# Fitting an antibody to an acidic edge of KhpA

How does an antibody grip a surface where charged side chains crowd around an exposed strand? Those charges and the strand's backbone are comfortable in water, so a binder must compensate for the water it displaces. This site on KhpA, an RNA-binding protein from Deinococci, poses that problem.

Target sequence: MVVELVTYIAQNLVADPDRLEVEAREGGRGLTINIRCAKGDAGRIIGRGGRTINSIRTLARAAAEGHERVEVQLVDA

Starting antibody Fv: VH: EVQLVESGGGLVQPGGSLRLSCAASGFTFSYYAMNWVRQAPGKGLEWVSYISKNGGSTYYADSVKGRFTISRDNAKNSLYLQMNSLRAEDTAVYYCARNHFIIIGPRTARTFDYWGQGTLVTVSS VL: DIVMTQSPLSLPVTPGEPASISCRSSQSLLGSNGRNYLDWYLQKPGQSPQLLIYLASRRFSGVPDRFSGSGSGTDFTLKISRVEAEDVGVYYCMQHVTLYTFGQGTRLEIK

The two are predicted to dock like this:
Amino acid sequence: MVVELVTYIAQNLVADPDRLEVEAREGGRGLTINIRCAKGDAGRIIGRGGRTINSIRTLARAAAEGHERVEVQLVDA
Amino acid sequence: EVQLVESGGGLVQPGGSLRLSCAASGFTFSYYAMNWVRQAPGKGLEWVSYISKNGGSTYYADSVKGRFTISRDNAKNSLYLQMNSLRAEDTAVYYCARNHFIIIGPRTARTFDYWGQGTLVTVSS
Amino acid sequence: DIVMTQSPLSLPVTPGEPASISCRSSQSLLGSNGRNYLDWYLQKPGQSPQLLIYLASRRFSGVPDRFSGSGSGTDFTLKISRVEAEDVGVYYCMQHVTLYTFGQGTRLEIK
């Protein structure tokens, strides 16, 4: 399941998993996965030059296997 | 587009049985926990039963424990409610409702994000 | 068991005016993660319920911004900044800390 994959990855990247929130939203543009975290954890999810969050996006889209359009966003709490 | 369509309601005598179905489409059914919620005519909402996404966990309101059984068939994108030993107070519109997928720390929130149109069950002599 | 109490039970409102609905729980709905496990639903006449607000203050997709939720612990409020005719219906709060409990509903009517 795409959202569980994103949750698992994010849980292993953050320092404070108790404040981690992962939400799936479905709409006309497909599946949107919103990640919220403690303020100090945003850099861990984004990574240098956005490399980490782009890797998460790549894995999420691969796990969807073309069945749905998938977006992954880091959002303010 | 998320759709939930209930069926199987009707008129049944006290002590009788009825099986409700809810057909899901427009989303990956096996990713979501599902619920039945009922509303007696002119009354408020009452949660009836919960089933986890894989069917491994079920919960029931005290008013229906031992009489109702929730089940699902993920291959058929279908949710079911088997209702036995029906009573007049079970008369209601029965809705299927999907739990929103949101994880917050170690906990899953259990908001009902989409509801079906409902099916009427009337228990009367 | 958590008891959910709404007030008022009936709320006549003039279009364009604000409305406020209270929901009170017998036990705290605040989790250790700082989230309140309280939702608001609207059932328009002849329709099934629809989600408005979840986790006390978050608007669900497609819900107009004139709807807002607030509160924490045991006291929660749903506000409509300017009531429109399409807002008519019965509003329910619901807790999801221990299984599920709905409030008894607040009927909003245009007077």
């Amino acid at each position: 399941m795409v959202v569980e994959l994103v949750t698992y990855i994010a849980q292993n990247l953050v320092a404070d998993p108790d404040r981690l929130e992962v939400e799936a939203r479905e709409g006309g543009r497909g599946l949107t996965i919103n990640i919220r975290c403690a303020k100090g954890d945003a850099g861990r999810i984004i990574g240098r030059g956005g490399r980490t969050i782009n890797s998460i996006r790549t894995l999420a889209r691969a796990a969807a296997e073309g069945h749905e359009r998938v977006e992954v966003q880091l959002v303010d709490a | 587009e998320v759709q939930l369509v209930e069926s199987g309601g009707g008129l049944v005598q006290p002590g009788g049985s009825l099986r409700l179905s809810c057909a899901a489409s427009g989303f990956t059914f096996s990713y979501y926990a599902m619920n039945w919620v009922r509303q007696a005519p002119g009354k408020g909402l009452e949660w009836v039963s919960y089933i986890s996404k894989n069917g491994g966990s079920t919960y029931y309101a005290d008013s229906v424990k031992g009489r109702f059984t929730i089940s699902r068939d993920n291959a058929k994108n279908s949710l079911y409610l088997q209702m036995n030993s029906l009573r007049a107070e079970d008369t209601a519109v029965y809705y299927c409702a999907r739990n929103h997928f949101i994880i917050i720390g170690p906990r899953t929130a259990r908001t009902f994000d989409y509801w079906g149109q409902g099916t009427l069950v009337t228990v009367s002599s | 068991d958590i008891v959910m109490t709404q007030s008022p039970l009936s709320l006549p409102v003039t279009p364009g005016e604000p409305a406020s609905i209270s929901c009170r729980s017998s036990q705290s709905l605040l989790g250790s993660n700082g989230r309140n496990y309280l939702d608001w639903y609207l059932q328009k006449p002849g329709q099934s319920p629809q989600l408005l607000i979840y986790l006390a203050s978050r608007r669900f997709s497609g819900v107009p911004d004139r709807f807002s939720g607030s509160g924490s612990g045991t006291d929660f409020t749903l506000k409509i900044s300017r009531v429109e005719a399409e807002d008519v219906g019965v509003y329910y709060c619901m807790q999801h800390v221990t299984l599920y409990t709905f409030g008894q509903g607040t009927r909003l009517e245009i007077k």

Structures and outcomes alike come from a prediction model's assessment of each interface, not from measurement. Antibody residues are marked VH or VL and numbered sequentially along each chain. Each variant is built from and compared with the working design, the best so far.

## The strand edge and surrounding loops

Problem: The backbone of VH G105 hydrogen-bonds to that of target L20, and VL R35 forms a salt bridge with target E21. What do VH G105S and VL R35F do?

Solution: The variant ranks far worse and cannot be placed reliably. Phenylalanine cannot form the salt bridge, and serine may restrict the loop; either could be responsible.

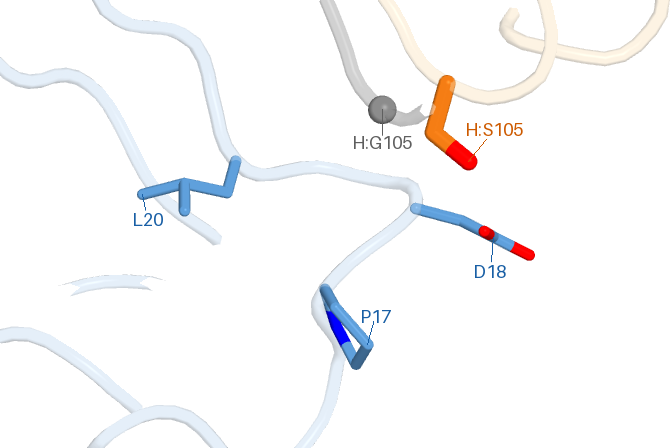
VH G105S overlaid on the earlier pose near target P17, D18 and L20, with the old residue gray, the new orange and the target blue. In every panel, a dashed line is a polar contact in that particular model; the text counts only contacts that most of the models share.

Problem: VH Y31 rests against target M1, while VH P106 grazes target D18. How do VH Y31S and P106V fare?

Solution: The calculation strongly disfavors them and finds no dependable binding geometry. Losing aromatic surface or proline's rigidity may be the cost.

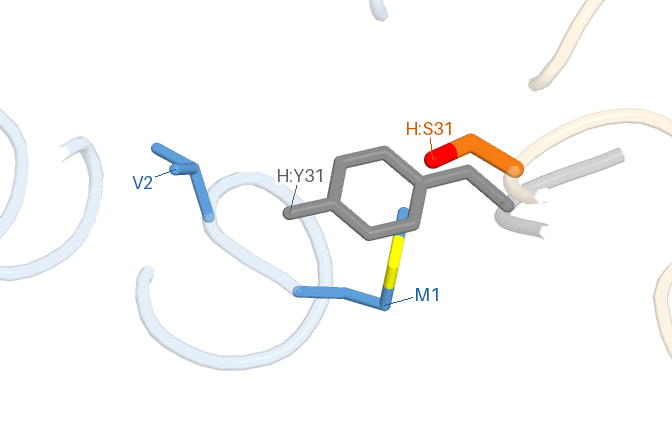
VH Y31S beside target M1 and V2.

Problem: VH Y32 hydrogen-bonds to target E26, VH I102 lies against target E21 and E23, VH I104 meets target E21, and VH P106 skims target D18. What follows from VH Y32P, I102A, I104V and P106E?

Solution: Predicted affinity decreases sharply, and the placement is uncertain. Shrinking contact residues while adding negative charge near an acidic surface plausibly hurts.

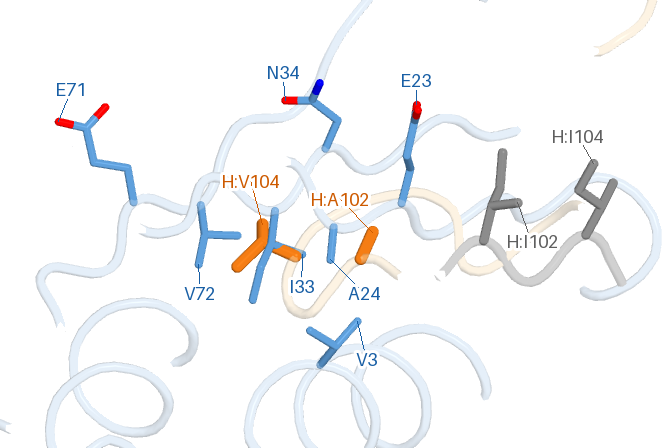
VH I104V and I102A overlaid on the earlier pose, with target residues including V3, E23 and A24.

Problem: VH F27 brushes target E26, VH F101 covers target V3 and A24, VL Y54 hydrogen-bonds to target E23 and R25, and VL R58 pairs with target E21. What about VH F27Y and F101Y with VL Y54D and R58F?

Solution: This combination ranks far worse, with no trustworthy complex. Both VL replacements make the binder more negative opposite glutamates, a likely liability.

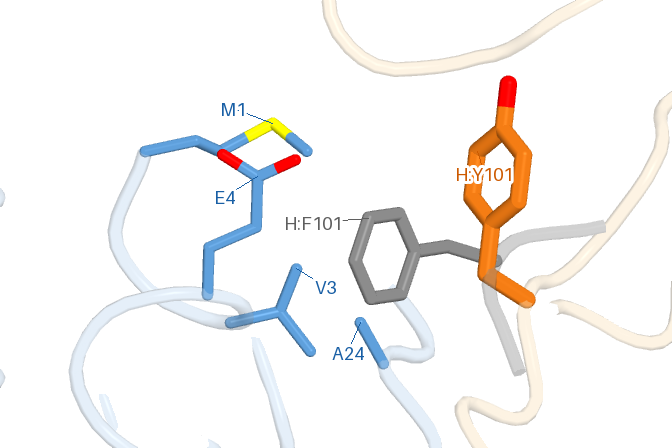
VH F101Y among target M1, V3, E4 and A24.

Problem: VH Y31 contacts target M1, and VL R59 has no stable partner. Do VH Y31Q and VL R59Y matter?

Solution: The ranking is essentially unchanged, so neither is kept. Glutamine hydrogen-bonds to the backbone of target M1, and the VL Y59 backbone to target R25. These bonds may merely offset the lost ring contact.

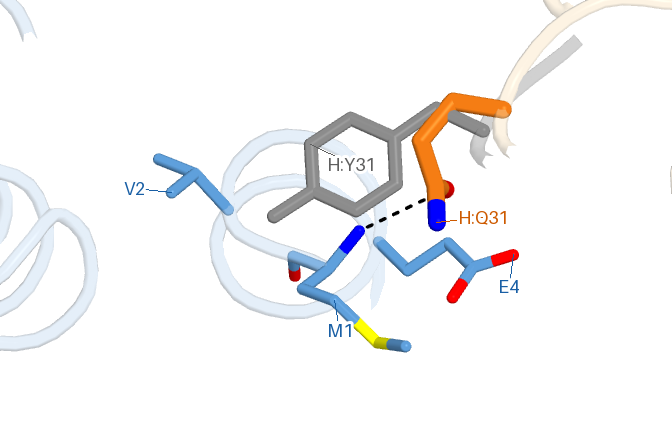
VH Y31Q near target M1, V2 and E4.

Problem: VH P106 lightly meets target D18, and VL Y54 bonds to target E23 and R25. What happens with VH P106L and VL Y54G?

Solution: Predicted affinity decreases steeply, leaving no reliable arrangement. Glycine removes a side chain spanning two target residues, though losing proline could also contribute.

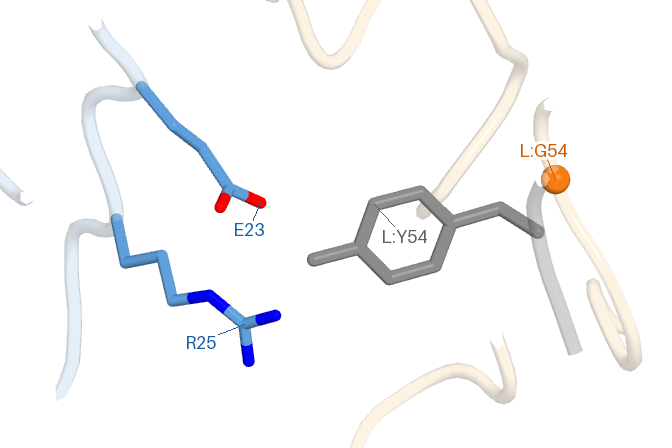
VL Y54G facing target E23 and R25.

Problem: VH Y32 bonds to target E26, and VH I104 leans on target E21. How are VH Y32N and I104R received?

Solution: They are heavily disfavored, and the model cannot settle on a placement. Added positive charge is apparently insufficient; side-chain shape probably matters too.

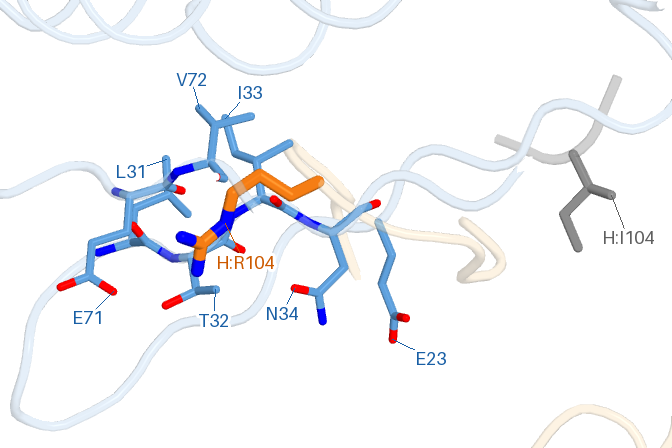
VH I104R overlaid on the earlier pose, with target residues including E23, I33 and E71.

## The light-chain rim and central strand

Problem: Neither VL G31 nor VL L38 consistently touches the target. What comes of VL G31N and L38F?

Solution: The variant ranks better and becomes the working design. Neither new residue makes steady contact, but the VL N33 backbone gains a hydrogen bond to target R19, and VL R58 a salt bridge with target E23. The effect may be indirect, through loop shape.

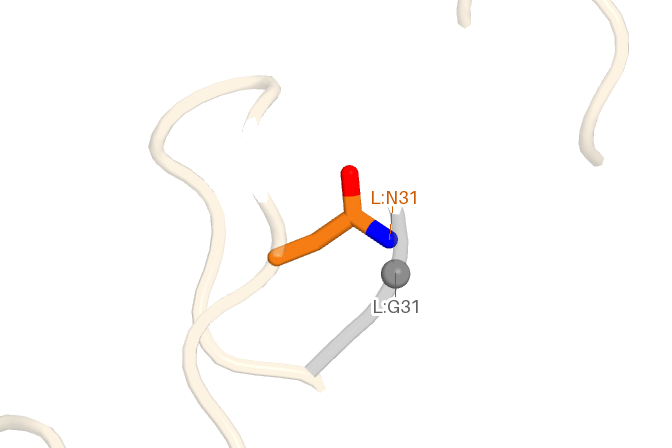
VL G31N, with no target residue close enough to draw.

Problem: VH I103 pairs backbones with target V22, while VL F38 lacks a steady partner. What do VH I103V and the reversion VL F38L change?

Solution: Predicted affinity holds about level, and the working design stays. Valine, branched like isoleucine, keeps the backbone bond. The bond from VL N33 to target R19 disappears, suggesting it contributes little.

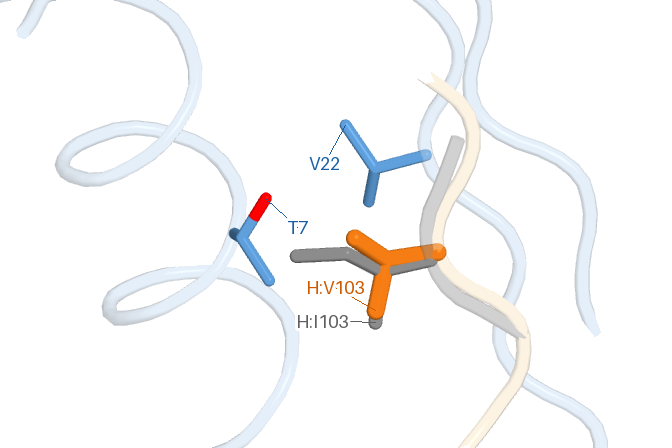
VH I103V beside target T7 and V22.

## Around target E21 to E26

Problem: VH Y32 bonds to target E26, while VL R58 bridges to target E21 and E23 and lies against target R36. Where do VH Y32N and VL R58K rank?

Solution: They rank far worse, without a credible docking. Charge is conserved, so lost reach or flat contact surface is a likelier cause.

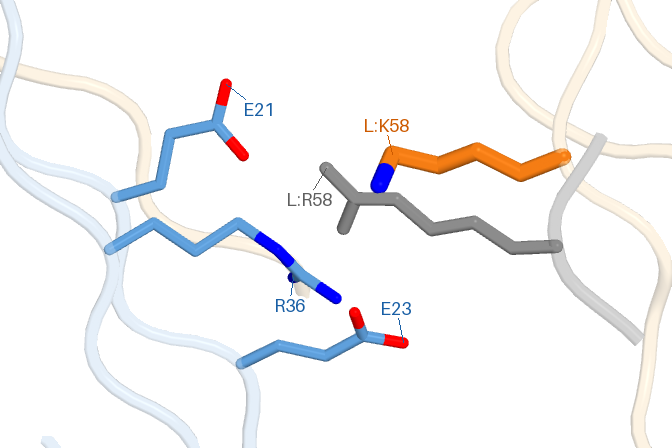
VL R58K near target E21, E23 and R36.

Problem: VH Y32 hydrogen-bonds to target E26, and VL F60 makes no lasting contact. What is the effect of VH Y32W and VL F60Y?

Solution: Predicted affinity increases, and both are carried forward. Tryptophan keeps the hydrogen bond and spreads across target A24, R25 and E26, while VL Y60 meets target R25. VH F27 and T28 also engage target E26, although some contacts lapse, including the bridge from VL R58 to target E23. Broader coverage of the strand's end probably explains the gain.

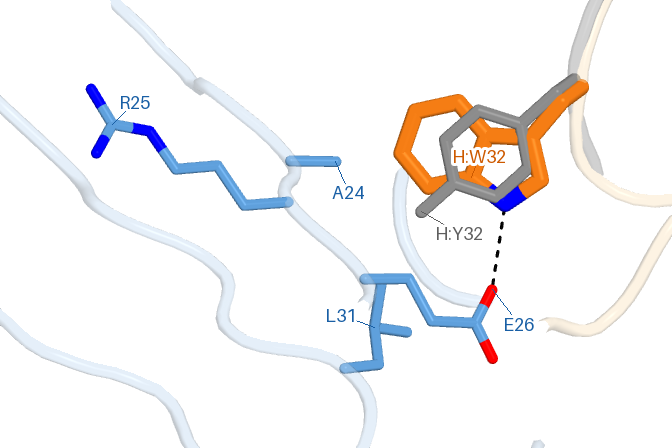
VH Y32W, with the two binders overlaid, beside target A24, R25, E26 and L31.

Problem: VH F27 now rests on target E26, and VL R35 forms a salt bridge with target E21. How do VH F27N and VL R35Y compare?

Solution: The calculation strongly disfavors them. Asparagine still touches target E26, but tyrosine offers target E21 only a neutral hydrogen bond, and VH R98 and I104 lose contacts. The missing charge is the leading suspect.

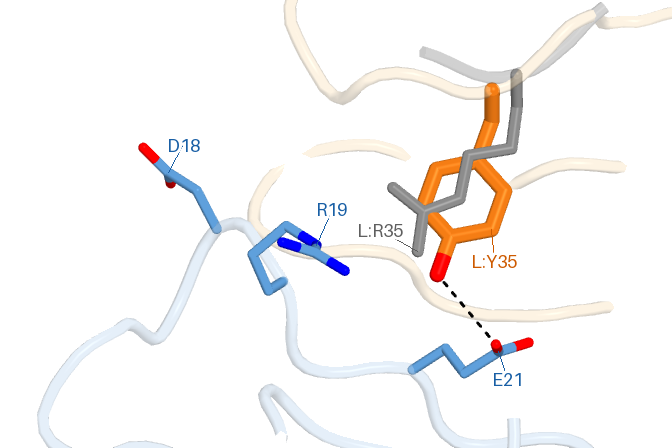
VL R35Y near target D18, R19 and E21.

Problem: VH G26 grazes target G27, and VH I103 sits against target T7 while bonding to target V22. What results from VH G26T and I103L?

Solution: The variant ranks worse. Threonine remains marginal, while leucine keeps the backbone bond but leaves target T7, and VH F101 loses its packing against target A24. Leucine's different branching may unsettle the loop.

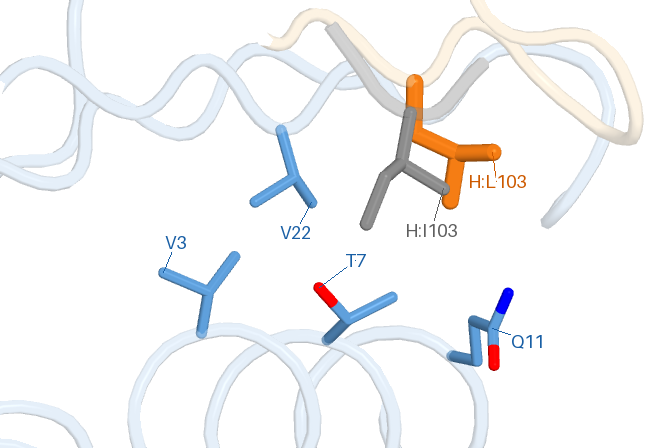
VH I103L among target V3, T7, Q11 and V22.

Problem: VH I102 touches target E23, VL R35 pairs with target E21, and VH S57 and R107 lack steady partners. What about VH S57T, I102V and R107S with VL R35K?

Solution: The calculation favors this set, and all four enter the working design. Valine retains the contact with target E23, and lysine the salt bridge. That suggests why they are tolerated, but the contacts do not explain the improvement.

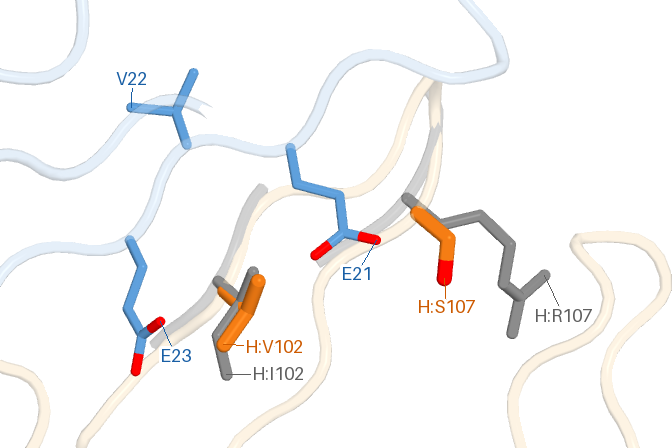
VH I102V and R107S near target E21, V22 and E23.

## The periphery and the first helix

Problem: VL V97 and T98 have no persistent target contacts. Do VL V97A and T98N make a difference?

Solution: The ranking barely moves, and neither is adopted. Both new residues stay disengaged, while VH T28 and Y31 reach target H67 without evident benefit.

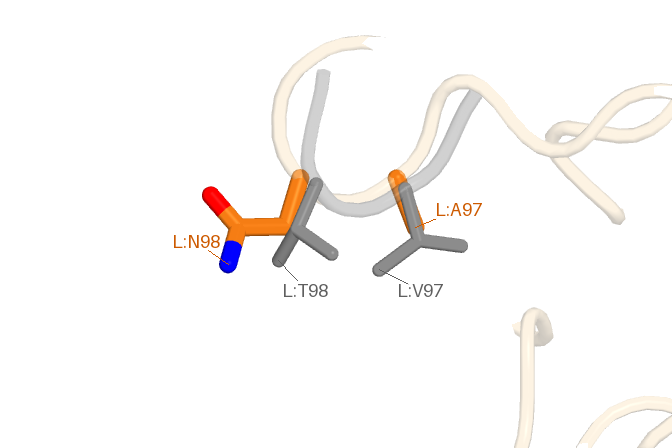
VL V97A and T98N, with no target residue within drawing range.

Problem: VH Y31 and K53 touch target M1, VH K53 pairs with target E4, VH H100 contacts target E23 through R25, and VL Y60 meets target R25. How do VH Y31F, K53Y and H100Y fare with VL Y60F?

Solution: Predicted affinity decreases greatly. VH F31 shifts to target V2 and L31, VH Y53 loses the salt bridge, VH Y100 loses histidine's bond to the target A24 backbone, and VL F60 disengages. The lost polar pairings may matter most, but none is tested alone.

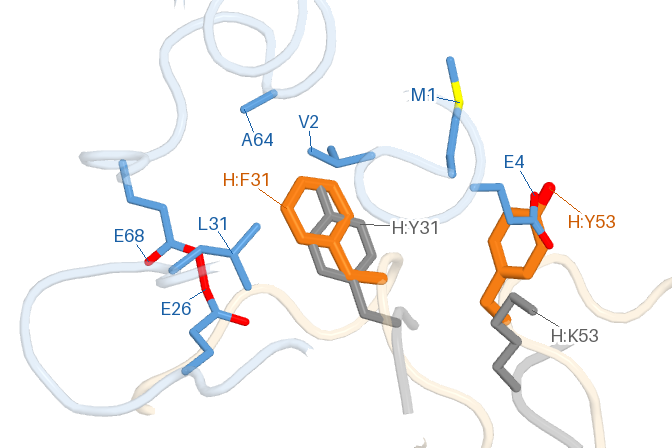
VH Y31F and K53Y, with target residues including M1, V2, E4 and L31.

Problem: VH I103 contacts target T7 and V22, and VL R58 pairs with target E21 while lying against target R36. What do VH I103T and VL R58K bring?

Solution: The pair ranks worse. Threonine adds a hydrogen bond to the target V22 backbone but leaves target T7. Lysine keeps the salt bridge and stays near the positive target R36 without packing against it. Lost packing plausibly outweighs the gains, which include contact between VH Y31 and target E68.

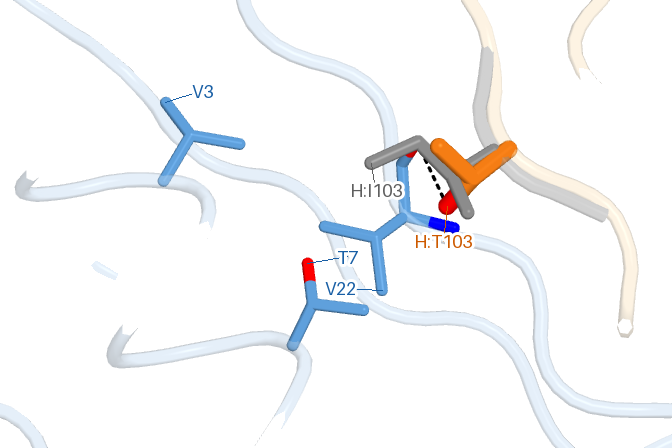
VH I103T beside target V3, T7 and V22.

Problem: VH F27 meets target E26, VH K53 target M1 and E4, VH I103 target T7 and V22, and VL R58 target E21 and R36. What follows from VH F27Y, K53R and I103L with VL R58K?

Solution: The variant is strongly disfavored. Nearly all those contacts persist, including the one with target T7, although VL K58 no longer rests against target R36. The contacts do not account for so large a drop.

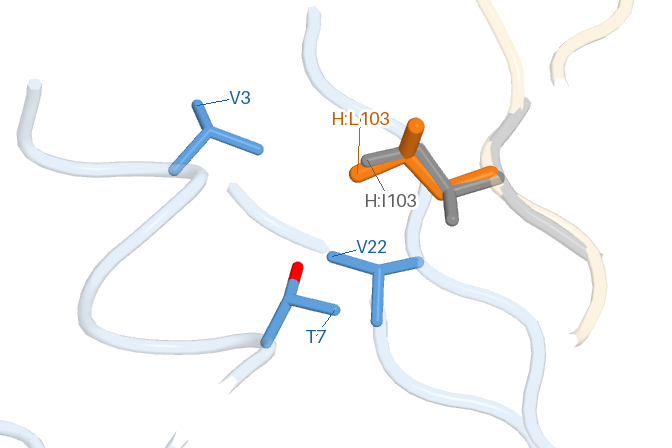
VH I103L near target V3, T7 and V22.

## The whole interface

The best design ranks far better than the start, with a confidently predicted interface. It carries VH Y32W, S57T, I102V and R107S, and VL G31N, R35K, L38F and F60Y.

Final sequence: VH: EVQLVESGGGLVQPGGSLRLSCAASGFTFSYWAMNWVRQAPGKGLEWVSYISKNGGTTYYADSVKGRFTISRDNAKNSLYLQMNSLRAEDTAVYYCARNHFVIIGPSTARTFDYWGQGTLVTVSS VL: DIVMTQSPLSLPVTPGEPASISCRSSQSLLNSNGKNYFDWYLQKPGQSPQLLIYLASRRYSGVPDRFSGSGSGTDFTLKISRVEAEDVGVYYCMQHVTLYTFGQGTRLEIK

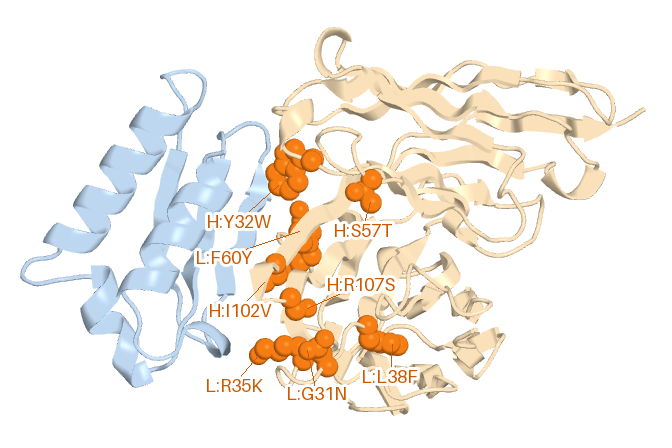
The final complex, with the target pale blue, the binder pale orange and side chains that differ from the start as orange spheres.

The predictions favor a VH loop that pairs with the target's backbone, through VH I103 to target V22 and VH G105 to target L20. Nonpolar side chains surround these bonds: phenylalanine at VH 101, isoleucine or valine at VH 102 and 103, and isoleucine at VH 104. Along target E23 to E26, the preference is for rings that can also hydrogen-bond, namely VH W32 and H100 and VL Y54 and Y60. Positive charges belong opposite particular glutamates, with VH K53 at target E4, and VL R58 plus lysine or arginine at VL 35 at target E21.

The calculation disfavors variants that neutralize those charges, shrink VH 32 or VL 54, replace VH P106, put leucine or threonine at VH 103, or put lysine at VL 58. Because replacements always come in groups, each of these preferences remains an inference.